# Nanobody design against an Opitutae acyl-CoA thioesterase

Target, acyl-CoA thioesterase from Opitutae: MISSATSIEVRYAETDMMGIVHHASYLPWLEIARGNLLKERGISYAKLEESGILLPVVEIKMNYRRPATYDDVVTINSLIKERPFAKIRVDYELLKEDQSIASGYSIHAFMNRLGQPIKAPKFLTDKLAKEFE

Starting nanobody, numbered sequentially like the target: QVQLVQSGGGLVQAGGSLRLSCAASVRISDLFYVGWYRQAPGKQRELVADIIAGYDTDYADSGKGRFTISRDNAKNTVYLQMNRLKPEDTAVYYCHALRLRRARKEAWGQGTQVTVSS

Predicted structure:
């Protein structure tokens, strides 16, 4: 299985007047973490796009348990537990000072530039194959 | 290093129940991933059930509705409760864990035999 950790420092613009992170601000952080997860395995969104492959989100779920505030450092653990076929599922845990503050998942479909569903490309599955043995 | 010690397997008649245990050498609240897998003779190892971030449980179709994954933080143990067992559930069962906090550690339990007689 494939895992990564990404640290984000909470910015003032991501918080409300009380200094509490708005729930929508978590989604860009997941995008960063997902990008790092793939890049660490030699897979970048830029290379996917050059190959005519889009990876849009088709489902996302978040559970928020504790707030994050300005100047917090949030660590995002991400995991791909299953070999991709037509979709990739990424699971997340968000931590502040070793305490879980949020968790969830996102599901992404492989699509061509015409918006038609495709299977995971062979170069991607080949790069990842040893991680799921 | 994470160590996982399994117990609770054995022989049971069809329709019976077993609870498998997986005791961890680290706090199970620190584990990002814990899963139960099984391997029948001549077959590939397959996922049975897992917990991610202590929150998101998932079950393979073969055991959905009959199997329950749970954890007890006080005992540092993860369980697989298996009800209404069938001969097809006969396999070696393994627990698997991943911790990412402080340092990435991944471990497998030693395996425990479950045999379901008809």
């Amino acid at each position: 299985m494939i895992s990564s950790a990404t640290s984000i420092e909470v910015r003032y613009a991501e918080t409300d007047m009380m200094g509490i992170v708005h729930h929508a601000s978590y989604l860009p952080w997941l995008e960063i973490a997902r990008g790092n997860l793939l890049k660490e395995r030699g897979i970048s969104y830029a290379k996917l796009e050059e190959s005519g492959i889009l990876l849009p989100v088709v489902e996302i779920k978040m559970n928020y348990r504790r707030p994050a505030t300005y100047d917090d450092v949030v660590t995002i653990n991400s995991l791909i537990k299953e070999r991709p076929f037509a979709k990739i599922r990424v699971d997340y845990e968000l931590l502040k000072e070793d305490q879980s503050i949020a968790s969830g998942y996102s599901i992404h479909a492989f699509m061509n530039r015409l918006g038609q569903p495709i299977k995971a490309p062979k170069f991607l599955t080949d790069k990842l194959a040893k991680e799921f043995e | 290093q994470v160590q996982l010690v399994q117990s609770g397997g054995g022989l049971v008649q069809a329709g019976g129940s077993l609870r498998l245990s997986c005791a961890a050498s680290v706090r199970i609240s620190d584990l990002f991933y814990v899963g139960w897998y099984r391997q029948a003779p001549g077959k590939q190892r397959e996922l049975v059930a897992d917990i991610i971030a202590g929150y998101d449980t998932d079950y393979a179709d073969s055991g959905k509705g009959r199997f329950t994954i749970s954890r007890d933080n006080a005992k540092n143990t993860v369980y697989l409760q298996m009800n209404r067992l069938k001969p097809e559930d006969t396999a070696v069962y393994y627990c698997h864990a991943l911790r990412l906090r402080r340092a990435r550690k991944e471990a497998w339990g030693q395996g425990t035999q479950v045999t379901v007689s008809s």

All structures and binding outcomes here are a model's predictions, not measurements.

## Round 1

The binder's Asp56, in CDR2, was changed to Asn. It had no contacts to assign, since the starting nanobody could not be placed reliably on the target.

Computed binding went up, and the variant became the parent. Asn56 only grazed the target's Asn63, Ser103 and Gly104. Removing a negative charge may have helped, but such light contacts do not explain the gain.

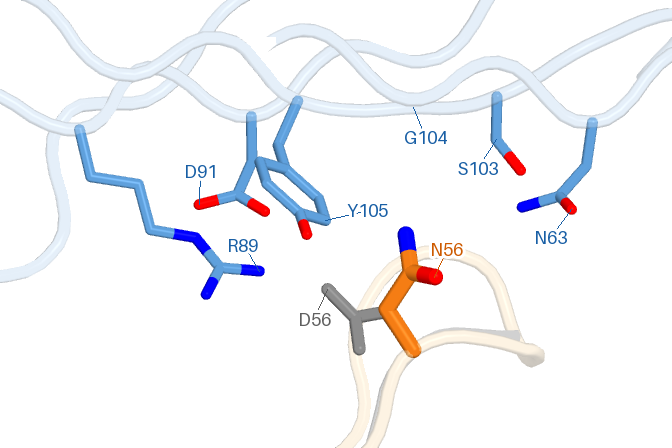
Asp56 to Asn near target Asn63, Ser103 and Gly104, with the old side chain gray, the new one orange and target residues blue. Only one of the repeated predictions is pictured each time, with dashes for its possible hydrogen bonds; the description keeps to bonds found in a majority of the models.

## Round 2

CDR2 took three replacements: Asp50 to Gln, Ile52 to Lys and Asn56 to Thr. Asp50 had formed a salt bridge with target Lys81, Ile52 had rested against Lys81 and Asp91, and Asn56 had made only its glancing contacts.

Computed binding dropped sharply, leaving no dependable pose, and the parent stayed. Removing an acid and adding a base beside the target's Lys81 probably created repulsion, though the three effects could not be separated.

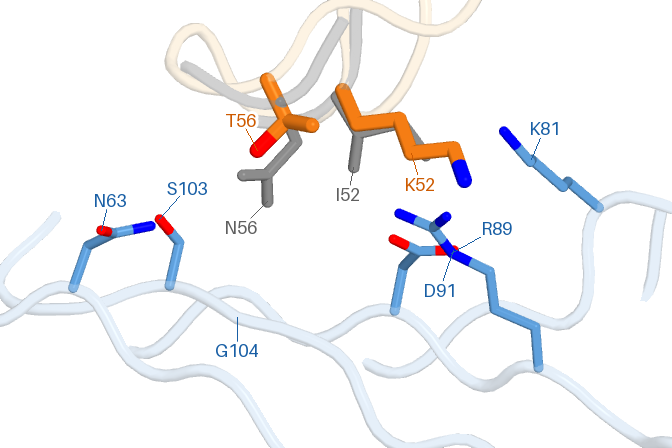
Asn56 to Thr and Ile52 to Lys, overlaid on the parent's pose near target Asn63, Lys81 and Asp91.

## Round 3

This round combined Tyr55 to Ile in CDR2 with Leu100 to Phe in CDR3. The tyrosine had leaned on target Arg65, and the leucine on Ser3 and Asn77.

The pair sent computed binding far down and was dropped. No clear pose emerged. Isoleucine lacks a flat ring to lay against arginine, and phenylalanine may have been too rigid for the strand surface at Ser3 and Asn77; either could have been responsible.

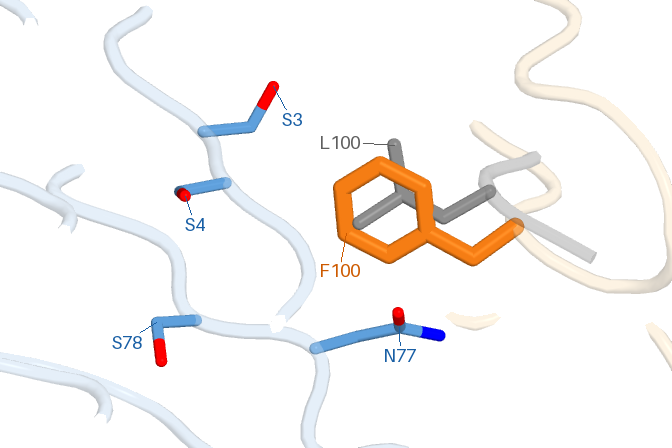
Leu100 to Phe beside target Ser3, Ser4, Asn77 and Ser78.

## Round 4

Ala53 to Ser in CDR2 came with Arg104 to Pro in CDR3. Ala53 had brushed the target's Glu93 and Ser103, while Arg104 had hydrogen-bonded to its Ser3.

Computed binding went down and the pose became uncertain, so neither replacement was kept. Proline seemed the likelier cause, because it cannot donate that hydrogen bond and also constrains the loop backbone.

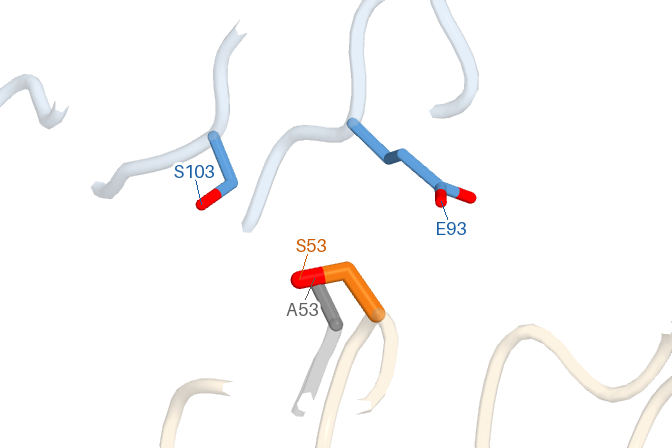
Ala53 to Ser near target Glu93 and Ser103.

## Round 5

The only replacement was Leu100 to Met, at the CDR3 position lying against target Ser3 and Asn77.

A large rise in computed binding made this the new parent. Met100 kept both contacts and also reached target Ser4. The binder's Phe32 gained contact with target Ser78, although its Arg101 lost a salt bridge to Glu93. Methionine's flexible, unbranched side chain probably settled along these strands better than the forked leucine had.

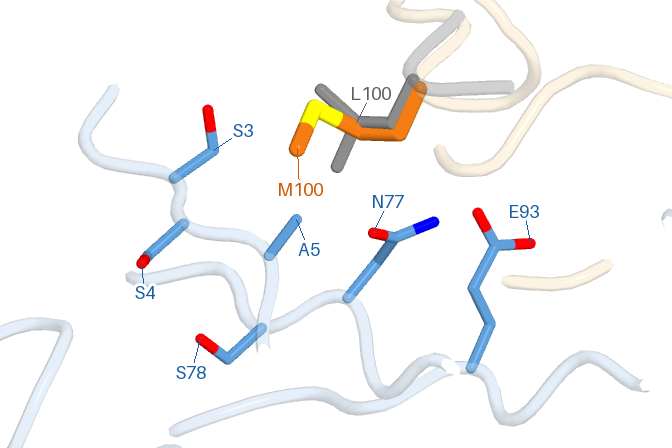
Leu100 to Met among target Ser3, Ser4, Ala5 and Asn77.

## Round 6

In CDR1, Phe32 to Val was tried alone. The ring had covered target Asn77, Ser78, Leu79, Asp91, Tyr92 and Glu93, spanning two strands.

Computed binding fell steeply, and the parent was retained. The variant had no reliable placement. Valine is hydrophobic but probably too short to cover the same patch.

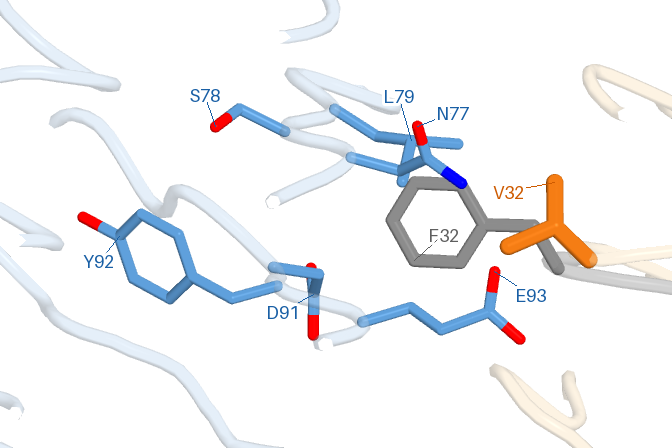
Phe32 to Val over target Asn77 to Leu79 and Asp91 to Glu93.

## Round 7

Phe32 to Ser was paired with Tyr55 to Lys. Phe32 had lain across the same two strands, while Tyr55 had only skimmed target Asn63, Arg65 and Ser103 in this parent.

Computed binding went down a long way, with no settled pose, and both were discarded. Losing the Phe32 ring could have been enough, as round 6 suggested. A lysine near the target's Arg65 may have added repulsion.

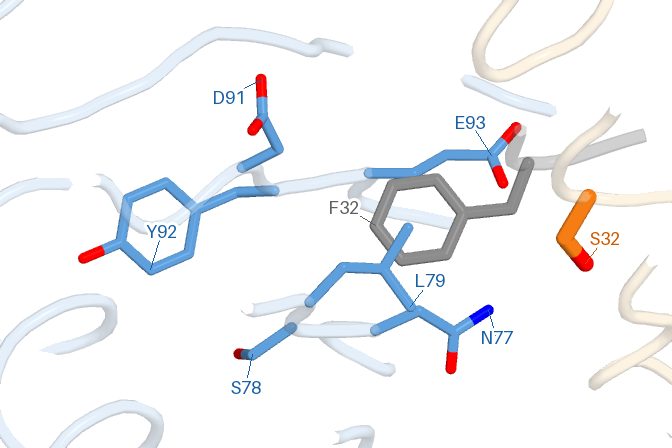
Phe32 to Ser over target Asn77 to Leu79 and Asp91 to Glu93.

## Round 8

The replacements were Val34 to Ile in CDR1, and Ala53 to Ser and Gly54 to Tyr in CDR2. Only Ala53 had made steady contact, lightly, with target Tyr92, Glu93 and Ser103.

Computed binding rose, and all three went forward. Ser53 hydrogen-bonded to target Glu93, and the binder's framework Leu47 came against target Glu82. Ile34 and Tyr54 made no lasting contact. A small hydroxyl suits a neighboring carboxylate, so the serine may have contributed, but indirect effects of the other two remained possible.

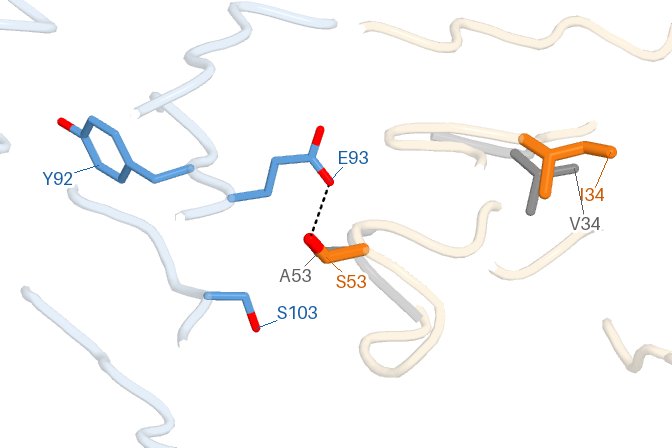
Ala53 to Ser and Val34 to Ile, shown with target Tyr92, Glu93 and Ser103.

## Round 9

Each CDR received a replacement: Phe32 to Lys, Ile52 to Lys and Met100 to Trp. Phe32 had covered its two-strand patch, Ile52 had met target Lys81 and Asp91, and Met100 had touched Ser3, Ser4 and Asn77.

The parent remained, as computed binding plunged and no convincing pose was found. Two hydrophobic contacts had become charged and a slender side chain bulky, any of which might have disrupted the fit.

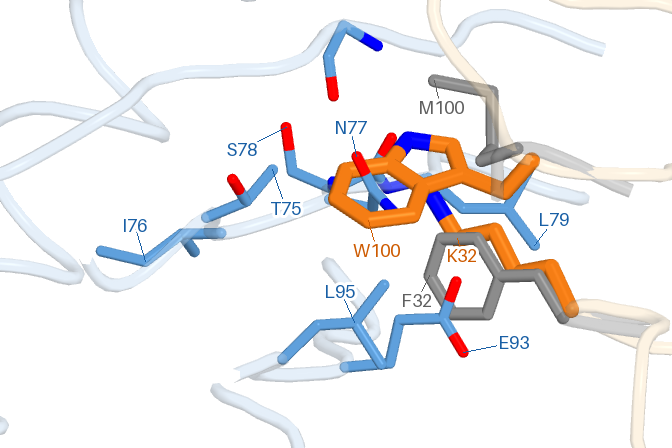
Met100 to Trp and Phe32 to Lys, overlaid on the parent's pose near target Ser4, Asn77, Leu79 and Glu93.

## Round 10

Phe32 to Ala was tested by itself, at the position covering target Asn77 to Leu79 and Asp91 to Glu93.

Computed binding went far down, the model could not place the variant with confidence, and it was set aside. Together with the valine result, this suggested that the patch needed a broad side chain, and that being nonpolar was not enough.

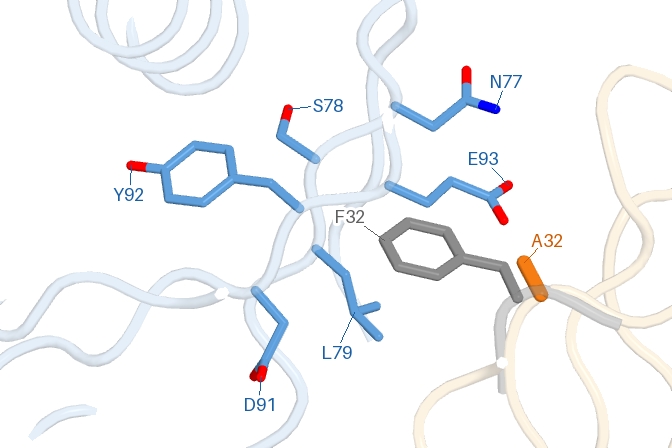
Phe32 to Ala, overlaid on the parent's pose near target Asn77, Leu79 and Tyr92.

## Round 11

CDR3 took Arg102 to Gly and Lys105 to Gln. Arg102 had formed a salt bridge with Asp98 in a target loop; Lys105 had no persistent partner.

Computed binding went up, giving a new parent. Gly102 merely brushed Asp98 and Gln105 made no steady contact, but the backbone of the binder's Met100 gained a hydrogen bond to target Asn77. Added flexibility or less crowding of positive charges may have let CDR3 seat better. Whichever replacement mattered, the salt bridge appeared dispensable.

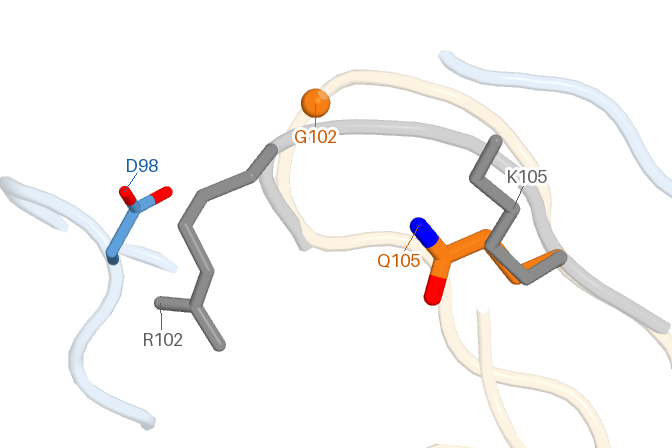
Arg102 to Gly and Lys105 to Gln, shown with target Asp98.

## Round 12

Asn56 to Gln accompanied Met100 to Leu and Arg101 to Trp. Asn56 had grazed target Asn63 and Ser103. Met100 had lain along Ser3, Ser4, Ala5 and Asn77, with its backbone bond to Asn77. Arg101 had a salt bridge to Glu93 in this parent, touched Leu95 and Asp98, and hydrogen-bonded to the Asp98 backbone.

A steep decline in computed binding left no trustworthy pose, and the parent stood. Leucine reversed the favorable replacement of round 5, and tryptophan could not supply arginine's charge among the target's acids. Both may have contributed.

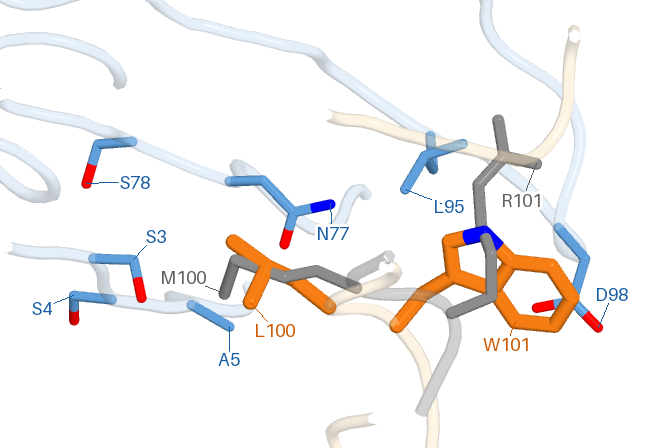
Met100 to Leu and Arg101 to Trp near target Ser3, Asn77, Leu95 and Asp98.

## Round 13

Met100 to Gln was made alone, at the position contacting target Ser3, Ser4, Ala5 and Asn77.

Computed binding went down, so methionine stayed. Gln100 kept the packing and backbone bond with Asn77 and added hydrogen bonds to Ser3, Asn77 and the Ser4 backbone. The binder's Ser53 and Arg104 also picked up hydrogen bonds, to target Glu93 and the Met1 backbone respectively. These bonds may not have repaid the cost of stripping water from an amide and losing methionine's nonpolar contact with Ser3 to Ala5.

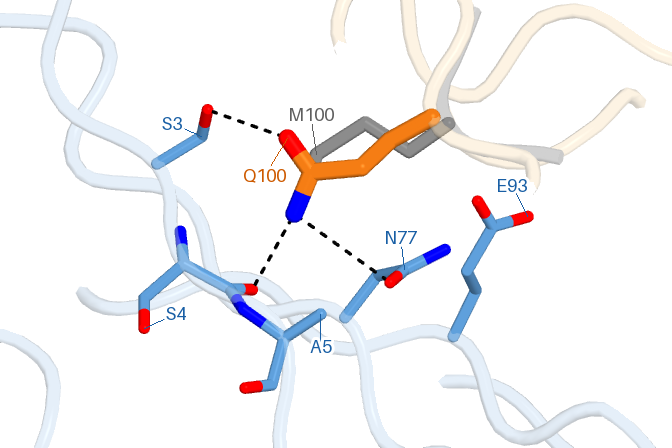
Met100 to Gln beside target Ser3, Ser4, Ala5 and Asn77.

## Round 14

Met100 to Leu, Gly102 to Arg and Gln105 to Lys restored the starting CDR3. Met100 had contacted target Ser3 to Ala5 and Asn77, Gly102 had skimmed Asp98, and Gln105 had no steady partner.

Computed binding fell heavily, and the reversions were not kept. Arg102 regained its salt bridge to target Asp98, and the binder's Ser53 bonded to the target's Tyr92 backbone. Leu100, however, reached only Ser3 and Asn77 and lacked the backbone hydrogen bond. In line with rounds 5 and 11, the fit at position 100 seemed to matter more than the bridge.

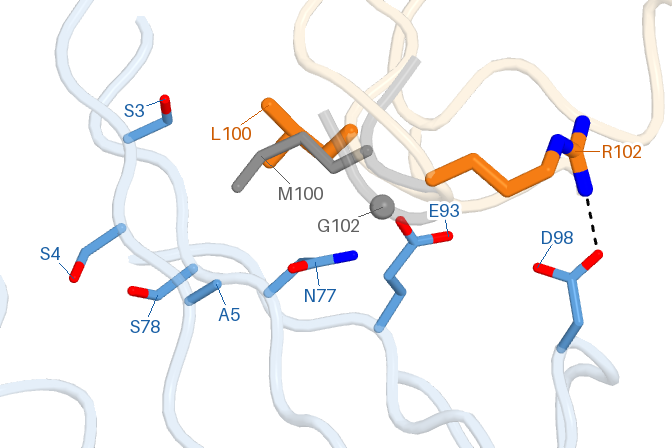
Met100 to Leu and Gly102 to Arg near target Ser3, Asn77 and Asp98.

## Round 15

Asp50 to Gln was now tried alone. This CDR2 aspartate had rested against target Lys81 and formed a salt bridge with it.

Computed binding went down sharply, and the parent was unchanged. Gln50 still touched and hydrogen-bonded to Lys81. The binder's Tyr37, Ser53 and Asn56 gained hydrogen bonds to target Lys81, Ser103 and Lys61, respectively. But binder Ile52 lost contact with Lys81, Asp58 lost its salt bridge to it, and Met100 lost target Ala5. The negative charge probably held Lys81 in place for its other partners, which a neutral amide could not do.

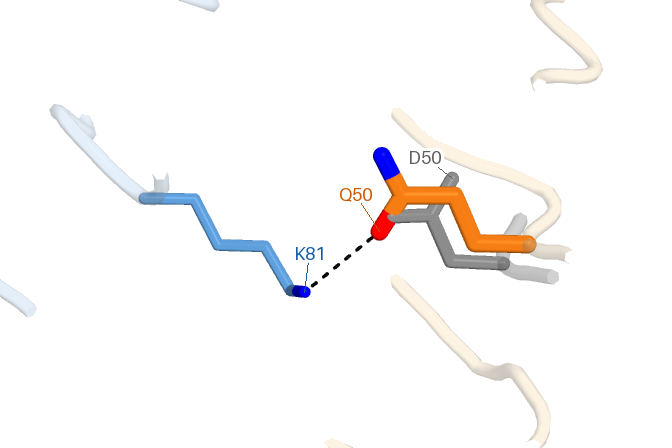
Asp50 to Gln beside target Lys81.

## Round 16

Asp50 to Tyr and Tyr55 to Gln in CDR2 were combined with Glu106 to Asn in CDR3. Asp50 had paired with target Lys81, Tyr55 had leaned on Arg65, and Glu106 had brushed Met1.

The drop in computed binding was large, and none was adopted. Tyr50 touched Lys81 without a salt bridge, Gln55 only grazed Arg65, and Asn106 had no steady contact. The binder's Asp58 again lost its bridge to Lys81, and Met100 again lost Ala5. The resemblance to round 15 pointed to the missing acid, though the other replacements may have added to the loss.

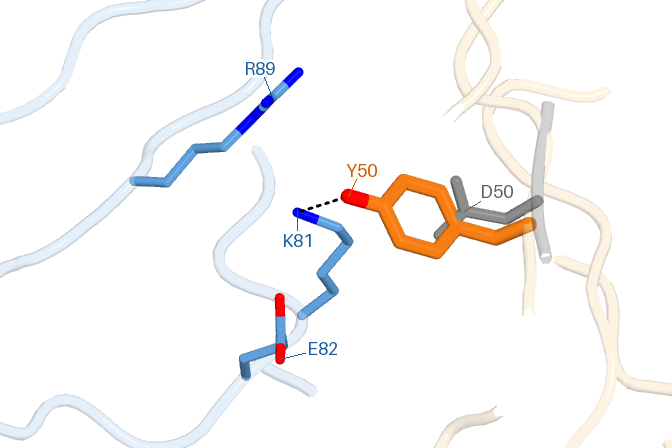
Asp50 to Tyr near target Lys81, Glu82 and Arg89.

## The resulting design

The round 11 design was best overall, with a confidently predicted interface and computed binding far above the start. It carried Val34 to Ile, Ala53 to Ser, Gly54 to Tyr, Asp56 to Asn, Leu100 to Met, Arg102 to Gly and Lys105 to Gln.

Final sequence: QVQLVQSGGGLVQAGGSLRLSCAASVRISDLFYIGWYRQAPGKQRELVADIISYYNTDYADSGKGRFTISRDNAKNTVYLQMNRLKPEDTAVYYCHALRMRGARQEAWGQGTQVTVSS

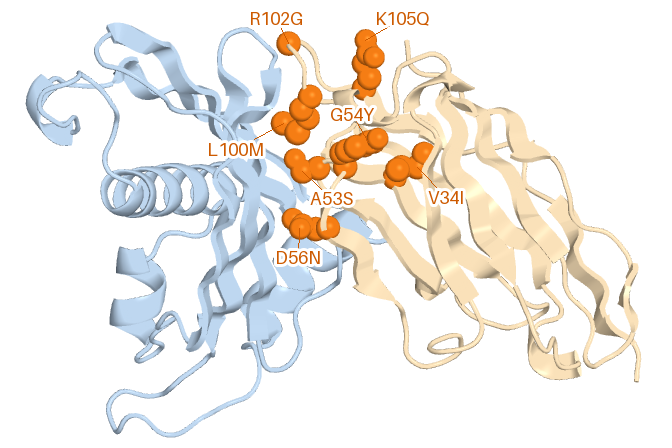
The whole final complex, with the target pale blue, the binder pale orange and side chains differing from the start as orange spheres.

## What the predictions favor on this target

The clearest preferences were at three binder positions, each tested by single replacements. Position 32 favored phenylalanine, broad enough to span the target strands at Asn77 to Leu79 and Asp91 to Glu93. Position 50 favored the negative charge of aspartate against target Lys81. Position 100 favored flexible, nonpolar methionine along target Ser3 to Ala5 and Asn77, over both leucine and glutamine.

Other binder contacts were changed only in combination, so the case for them was weaker: hydrophobic Ile52 beside target Lys81 and Asp91, aromatic Tyr55 on Arg65, basic Arg101 at Glu93 and Asp98, and Arg104 bonding to Ser3. Some were never varied: binder Asp58 bridged target Lys81 and Arg89, Tyr33 touched Met1, Leu79 and Lys81, and His96 and Leu98 also met Met1. Neutral Asn56 was favored over aspartate despite making little contact.

The predictions argued against shrinking Phe32 or neutralizing Asp50 and, less directly, against lysine at 52, bulky rings at 100 and proline at 104. Extra hydrogen bonds, or a salt bridge to target Asp98, did not raise computed binding when they came at the expense of the main contacts.